Designing a helical minibinder against TsaE

The site on TsaE, a tRNA threonylcarbamoyladenosine biosynthesis protein from Gammaproteobacteria, posed a mixed chemical problem. Tyrosine, methionine, valine and proline side chains lay among aspartates and glutamates, so a binder had to cover nonpolar surface while accommodating negative charges that are costly to remove from water.

Target sequence: MQKVSFKIEGEAKTVKLGALLSKLCVPLCKELKRSILINLEGDLGAGKTTFSKGFIRACGYDDLVRSPTYTLVEPYEFSDFSVYHFDLYRLVDPEELEYMGIRDYFEKTSVCLIEWPDKAEGLIPEADVIVHFIYSEQKRDVVIESKLLEQSSLEQISEQINK

Starting minibinder, 83 residues: GVAALARAVARFQREGATDAEINALLNRVYLQISALFEEKRRYDREGSTDAARFNRILSELKALKGMVKTLKAQLREQRRRRQ

Folding the sequences together gives this model.
């Protein structure tokens, strides 16, 4: 398990972090021809949705990025990969995910951004990347863990985000 | 309701629809699934024995699951044709 920790401040840095992760994960999902799961962990308002918007916009999506809080998933289709943004905050019965055909999203060349992953415990695969947001009123401590990403790539994110 | 969603799905099958329109309809179907799961939780909390109500919830969930499969298949076919 490779790991890096750093601090960020403000919405712009959180958006940039999403963009930096997309530059690592999108090429990798295409190379591996599989889904890459990114769990986004942290309290309400910690930066998970802001990160996700930054990630999706960095892929070239130039329309409104909507929160999937009510619908649980929002798809973003690109020519040779997809991004699926999950927000499981309102999920009460995990069985609901079966009716949505949740596994279809993990069987594609894609990156899955999953907010509140604990709500679906047992029904979604183990994450390839975990981003922890530990927020205060104005700053966020960020921890990134991965068994898939190299330590040098994680350290480069830490260096670039703080420039 | 479920009947209105079924009619929209049938129309998309007959007349075609864009990926965006299909995804928007999928989102409406997902919302209805969530609403039925909430109704099922209320049924259980109330200790209800109303078999007709319970059977309607299950029947509607089954129909909605079918609609999800149909819409995703249509998206997959449309994507295949563009590749």
């Amino acid at each position: 398990m490779q790991k890096v920790s750093f601090k960020i401040e403000g919405e712009a840095k959180t958006v940039k972090l999403g963009a930096l992760l997309s530059k690592l994960c999108v090429p990798l999902c295409k190379e591996l021809k599989r889904s890459i799961l990114i769990n986004l962990e942290g309290d309400l308002g910690a930066g998970k949705t802001t990160f996700s918007k930054g990630f999706i916009r960095a892929c070239g999506y130039d329309d409104l990025v909507r929160s999937p809080t009510y619908t649980l998933v929002e798809p973003y289709e690109f020519s040779d990969f997809s991004v699926y943004h999950f927000d499981l905050y309102r999920l009460v019965d995990p069985e609901e995910l079966e009716y949505m055909g949740i596994r279809d999203y993990f069987e594609k060349t894609s990156v899955c951004l999953i907010e509140w992953p604990d709500k679906a415990e047992g029904l979604i695969p183990e994450a390839d990347v975990i981003v922890h947001f530990i927020y205060s009123e104005q700053k966020r401590d960020v921890v990134i863990e991965s068994k898939l990403l190299e330590q040098s790539s994680l350290e480069q994110i830490s260096e670039q985000i703080n420039k | 309701g479920v009947a209105a969603l079924a009619r929209a799905v049938a129309r998309f099958q007959r007349e075609g629809a864009t990926d965006a329109e299909i995804n928007a309809l999928l989102n409406r179907v997902y919302l209805q699934i969530s609403a039925l799961f909430e109704e099922k939780r209320r049924y259980d909390r109330e200790g209800s024995t109303d078999a007709a109500r319970f059977n309607r919830i299950l029947s509607e969930l089954k129909a909605l699951k079918g609609m999800v499969k149909t819409l995703k298949a249509q998206l997959r076919e449309q994507r295949r044709r563009r590749q």

All structures and effects on binding described here were computed, not measured. Each candidate was made from the current lead, initially the starting design, and compared with it.

The first candidate combined N to W at position 23, L to W at position 61 and K to N at position 65. Binder N23, on helix 2, had touched target P75, while L61 and K65, on helix 3, had rested against target Y99. Predicted affinity fell sharply. No reliable binding arrangement emerged, and the loss could not be assigned to any one change.

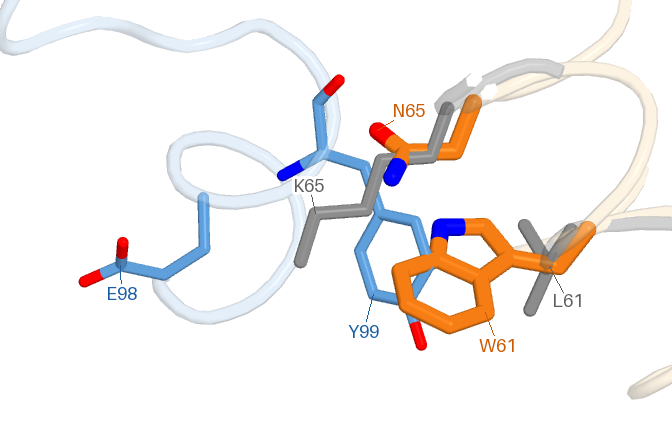
L to W at position 61 and K to N at position 65 are overlaid on the earlier pose near target E98 and Y99, with old side chains gray, new ones orange and target residues blue. Dashes in these pictures mark polar contacts in a single prediction; the text follows the consensus of the predictions, so the two can differ.

The next change was F to E at position 37, on helix 2, where the ring had lain against target D93, E95, E96 and Y99. This candidate ranked far worse and could not be placed with confidence. A carboxylate would probably be repelled by those acids, besides giving up the ring's packing.

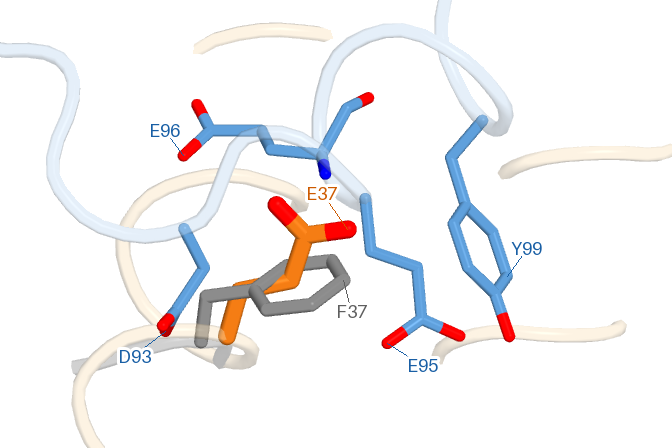
F to E at position 37 is overlaid on the earlier pose beside target D93, E95, E96 and Y99.

Another candidate carried Y to F at position 30, V to L at position 68 and R to Y at position 79. Binder Y30 had touched target V73 and M100 and hydrogen-bonded to Y105, binder V68 had met target M100, and binder R79 had formed a salt bridge with target E77. The set was predicted to be very harmful. Its geometry was uncertain, and lost polar bonds or crowding by leucine could each have contributed.

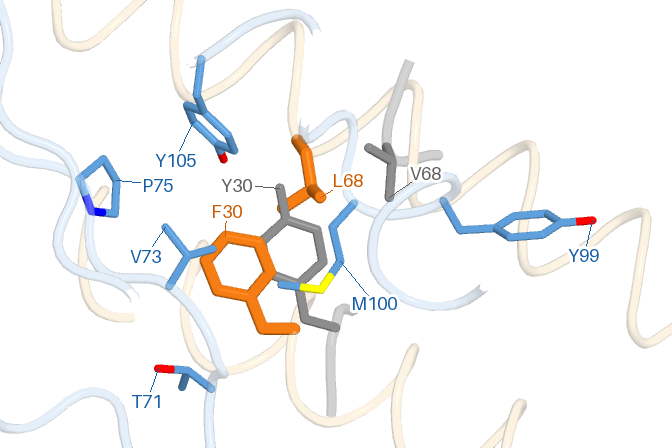
Y to F at position 30 and V to L at position 68 appear with target V73, M100 and Y105.

F to K at position 37 put a positive charge in place of the ring that touched target Y99 and its acidic neighbours. Predicted affinity was far lower, with no dependable pose. Since both charges had fared badly, the ring's shape and packing seemed to matter more here than charge pairing.

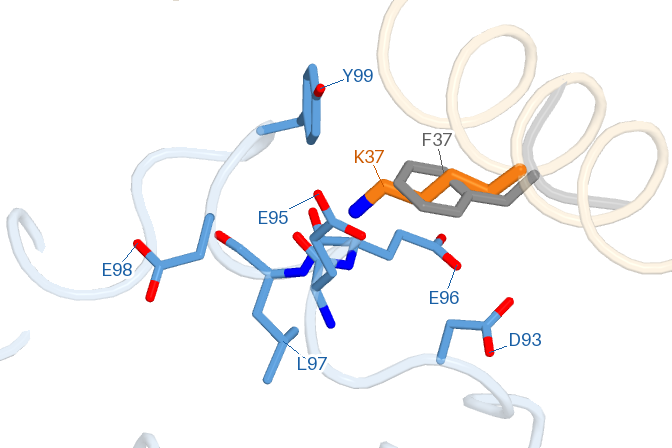
K replaces F at position 37, superimposed on the earlier pose near target D93, E95, E96 and Y99.

N to Y at position 23, F to G at position 37 and K to R at position 62 came together. The old residues had respectively touched target P75, covered the patch around target Y99 and only grazed Y99. The combination was predicted to weaken binding greatly, and its contacts were unresolved. Glycine removes the ring and tends to destabilize helices, making it a plausible but unisolated cause.

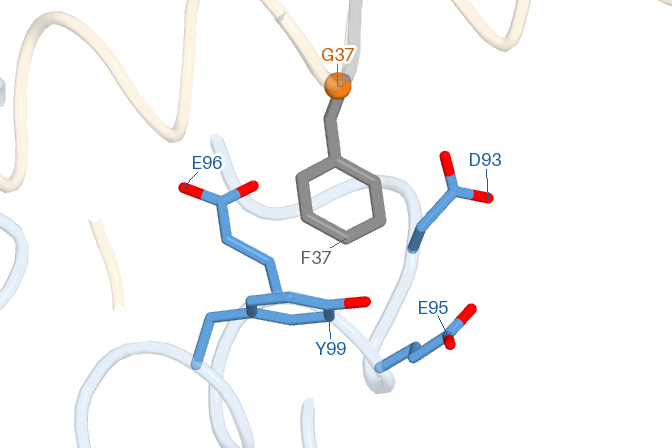
F to G at position 37 is laid onto the earlier pose with target D93, E95, E96 and Y99.

K to N at position 65 was then tried alone, replacing the lysine that lay against target Y99. It ranked far worse and gave no trustworthy pose. Asparagine probably could not supply the packing of lysine's long chain, and it lacked a positive charge to complement the acidic surface.

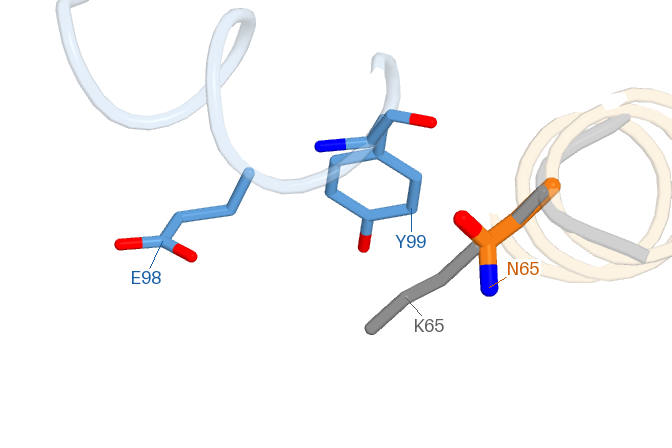
K to N at position 65 is shown on the earlier pose near target E98 and Y99.

R to E at position 41 reversed the charge of a helix 2 residue that had touched target V92 and formed a salt bridge with D93. Predicted affinity fell steeply. No convincing complex resulted, but repulsion from target D93 was a likely reason.

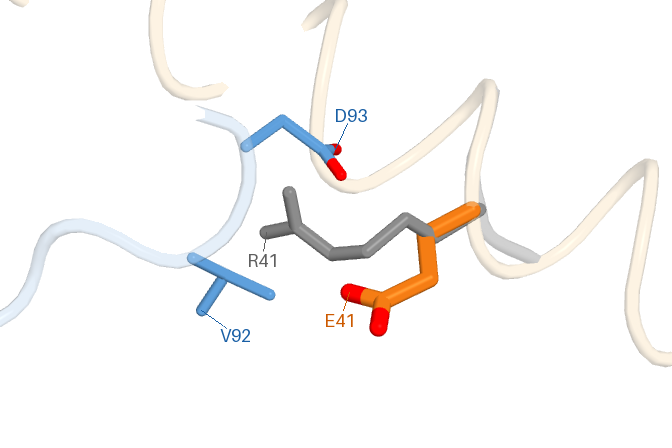
R to E at position 41 is overlaid on the earlier pose beside target V92 and D93.

K to L at position 65 offered a nonpolar replacement for the lysine touching target Y99. It was predicted to be very harmful and left the binder's placement uncertain. Together with the asparagine result, this suggested a need for lysine's reach, its charge or both.

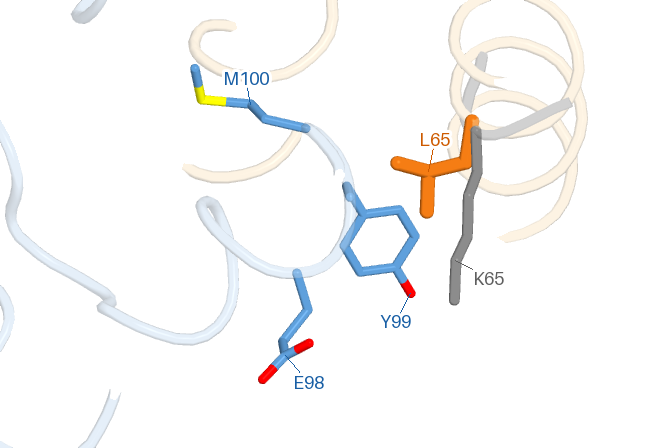
L replaces K at position 65, superimposed on the earlier pose near target E98 and Y99.

F to Y at position 37 added a hydroxyl to the ring that met target D93, E95, E96 and Y99. The change was predicted to be harmless but brought no gain, so it was not kept. The binder adopted a different pose, with Y37 against target T71, L72, E96, Y99 and M100 and hydrogen-bonded to E96. An aromatic ring therefore seemed acceptable, although the two rings did not sit alike.

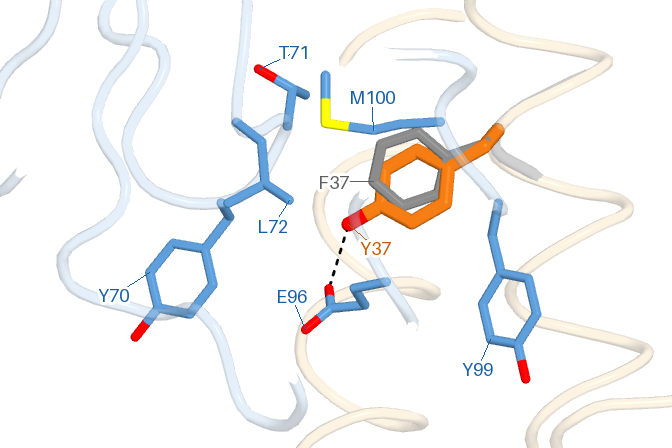
F to Y at position 37 is shown with the old binder laid onto the new pose, near target T71, L72, E96, Y99 and M100.

Y to I at position 30, on helix 2, replaced the ring that touched target V73 and M100 and hydrogen-bonded to Y105. Predicted affinity rose, and this candidate became the current lead. Isoleucine kept a nonpolar contact with target M100 but lost the hydrogen bond, so the contacts did not explain the gain.

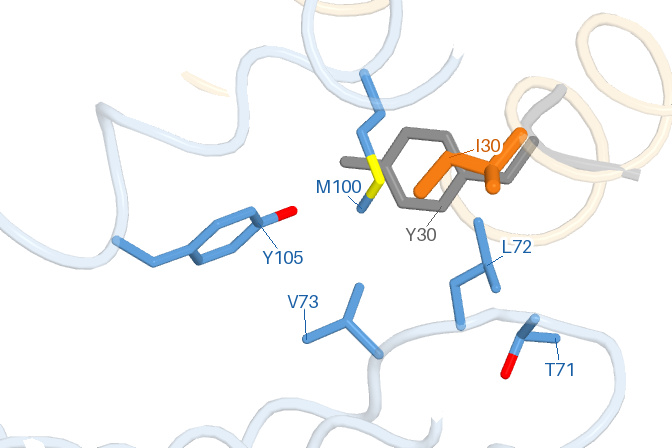
Y to I at position 30 appears among target T71, V73, M100 and Y105.

Q to M at position 74 altered a helix 3 residue with no persistent target contact. Predicted affinity was about the same, and glutamine stayed. Methionine found no steady partner either, which probably explained the indifference.

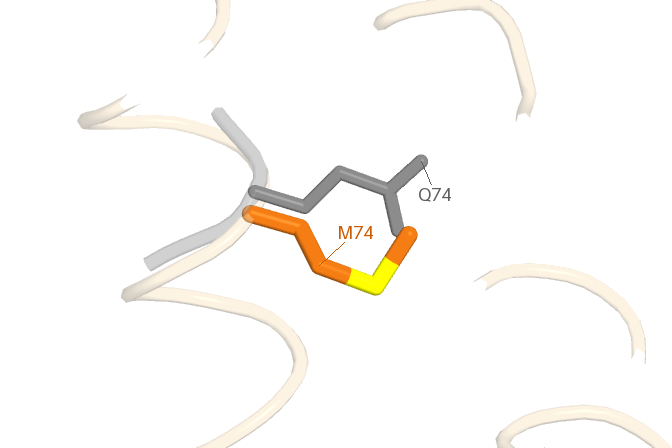
Q to M at position 74 is shown with no target residue close enough to draw.

L to I at position 61 reshaped a side chain that rested on target Y99. The candidate ranked far worse, without a credible pose. Isoleucine branches closer to the backbone and favors helices less, so it may have disturbed either the fit against the ring or helix 3 itself.

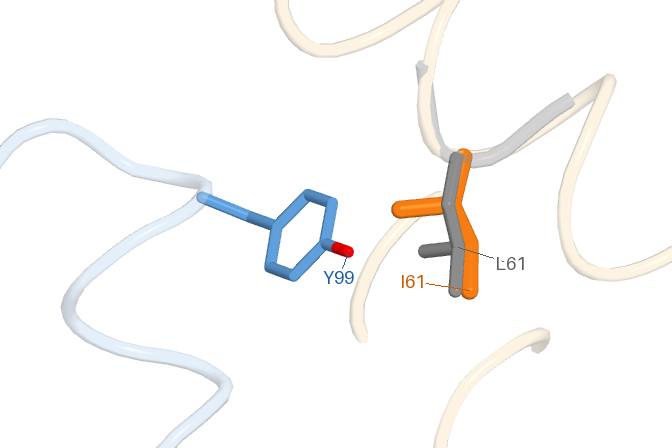
L to I at position 61 is overlaid on the earlier pose beside target Y99.

The next candidate joined N to M at position 27, K to E at position 69 and K to Q at position 72. Binder N27 had touched target T71 and hydrogen-bonded to E74, while binder K69 had no steady partner. Binder K72 had bonded to the backbone of target M100 and G101, touched D104 and Y105, and formed a salt bridge with D104. The set was predicted to strengthen binding and became the current lead.

Binder M27 now lay across target T71, V73 and P75, and binder E69 made no lasting contact. Binder Q72 kept the bond to target G101 and still touched D104. Elsewhere, binder N23 gained a hydrogen bond to target E77, and binder R76 traded its proximity to the like-charged target K108 for a salt bridge with D104. Broader nonpolar packing and better charge pairing may both have helped, but no single change could be credited.

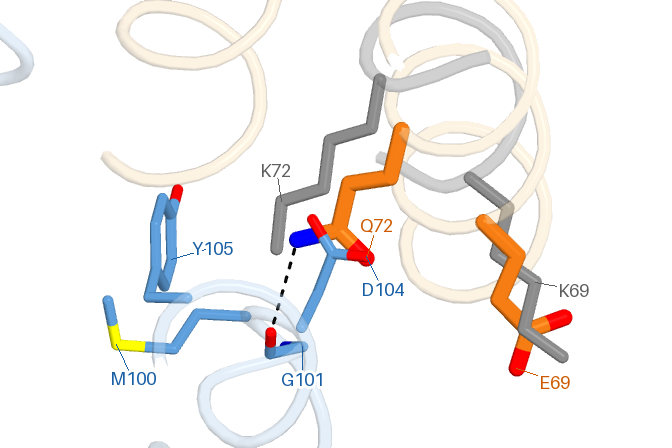
K to Q at position 72 and K to E at position 69 appear with target M100, G101, D104 and Y105.

M to W at position 27, R to N at position 76 and R to K at position 79 followed. The methionine had covered target T71, V73 and P75. Binder R76 had paired with target D104, and binder R79 with target E77 and the backbone of F78. Predicted affinity was lower, and the changes were dropped.

Binder W27 met target E74, P75 and Y76 and bonded to the P75 backbone. Binder N76 hydrogen-bonded to target D104 and K108, while binder K79 kept the arginine's partners and added bonds to target S82 and the F81 backbone. These gains may have been outweighed by losses, including the salt bridge to target D104, the hydrogen bonds from binder N23 and S34, and the contact of binder F37 with target D93.

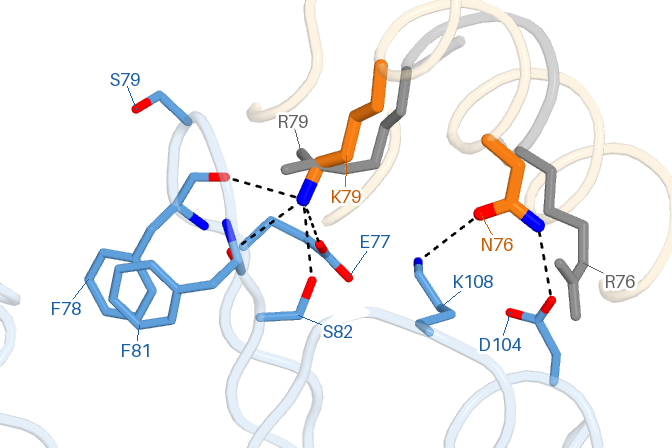
R to K at position 79 and R to N at position 76 are shown with target E77, F78, F81, S82, D104 and K108.

Another candidate combined N to Q at position 23, I to Y at position 30 and Q to K at position 72. In that order, the old residues had contacted target P75 and E77, T71 and M100, and G101 and D104. It ranked far worse and could not be positioned reliably, leaving no contacts to explain the loss.

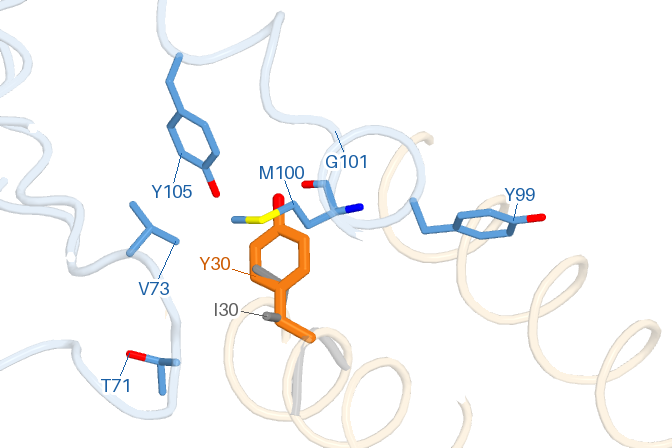
I to Y at position 30 is laid onto the earlier pose near target T71, V73, M100 and Y105.

I to Y at position 30 was also made alone, replacing the isoleucine that touched target T71 and M100. It was predicted to be helpful and was carried into the current lead. The tyrosine lay against target V73 and M100 and hydrogen-bonded to Y105 and the M100 backbone. Binder Q72 also gained a bond to that backbone, although binder M27 lost target V73 and binder S34 lost target E96.

Because isoleucine had ranked better earlier, the preference at position 30 apparently depended on the surrounding binder residues. The result also implicated the changes at position 23 or 72, alone or in combination with tyrosine, in the preceding candidate's loss.

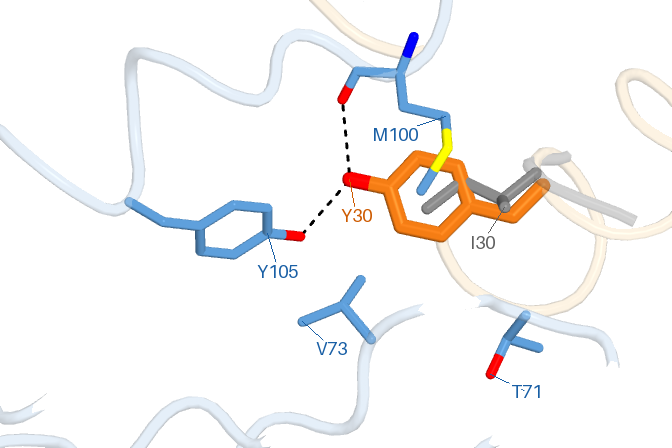
I to Y at position 30 appears with target T71, V73, M100 and Y105.

K to I at position 65 put a branched nonpolar residue where lysine had lain against target Y99. Predicted affinity fell sharply, no secure pose was found, and lysine stayed. As with asparagine and leucine, a shorter, uncharged side chain seemed inadequate.

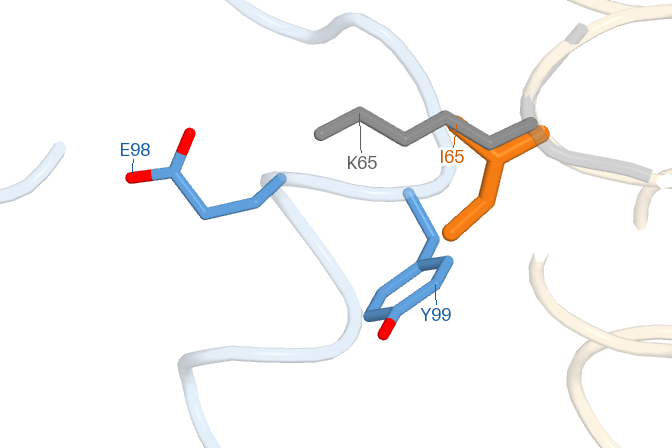
K to I at position 65 is overlaid on the earlier pose near target E98 and Y99.

The best design overall carried N to M at position 27, K to E at position 69 and K to Q at position 72, with tyrosine restored at position 30. It ranked far better than the start, and its interface was predicted with confidence.

Final sequence: GVAALARAVARFQREGATDAEINALLMRVYLQISALFEEKRRYDREGSTDAARFNRILSELKALKGMVETLQAQLREQRRRRQ

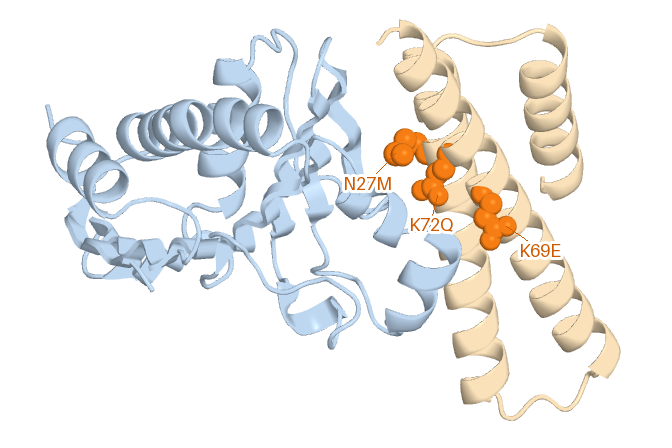
The whole final complex is shown with the target pale blue, the binder pale orange and side chains that differ from the start as orange spheres.

The predictions favored a binder that surrounded target Y99 with an aromatic ring at position 37, leucine at 61 and lysine at 65. They also favored methionine at 27, glutamate at 69 and glutamine at 72 as a set, and in that setting tyrosine at 30, reaching target M100 and Y105. Binder L31, I33 and V68 supplied further nonpolar contact, though none was tested alone. At the edges, binder R76 and R79 paired with target D104 and E77, and arginine was preferred to glutamate at 41, even though it finally touched only target V92.

The changes to avoid were charged residues at binder position 37, an acid at 41, isoleucine at 61 and shorter neutral residues at 65. Overall, the predictions favored closely fitted packing around target Y99 and M100, bordered by long, positively charged side chains facing the acidic rim.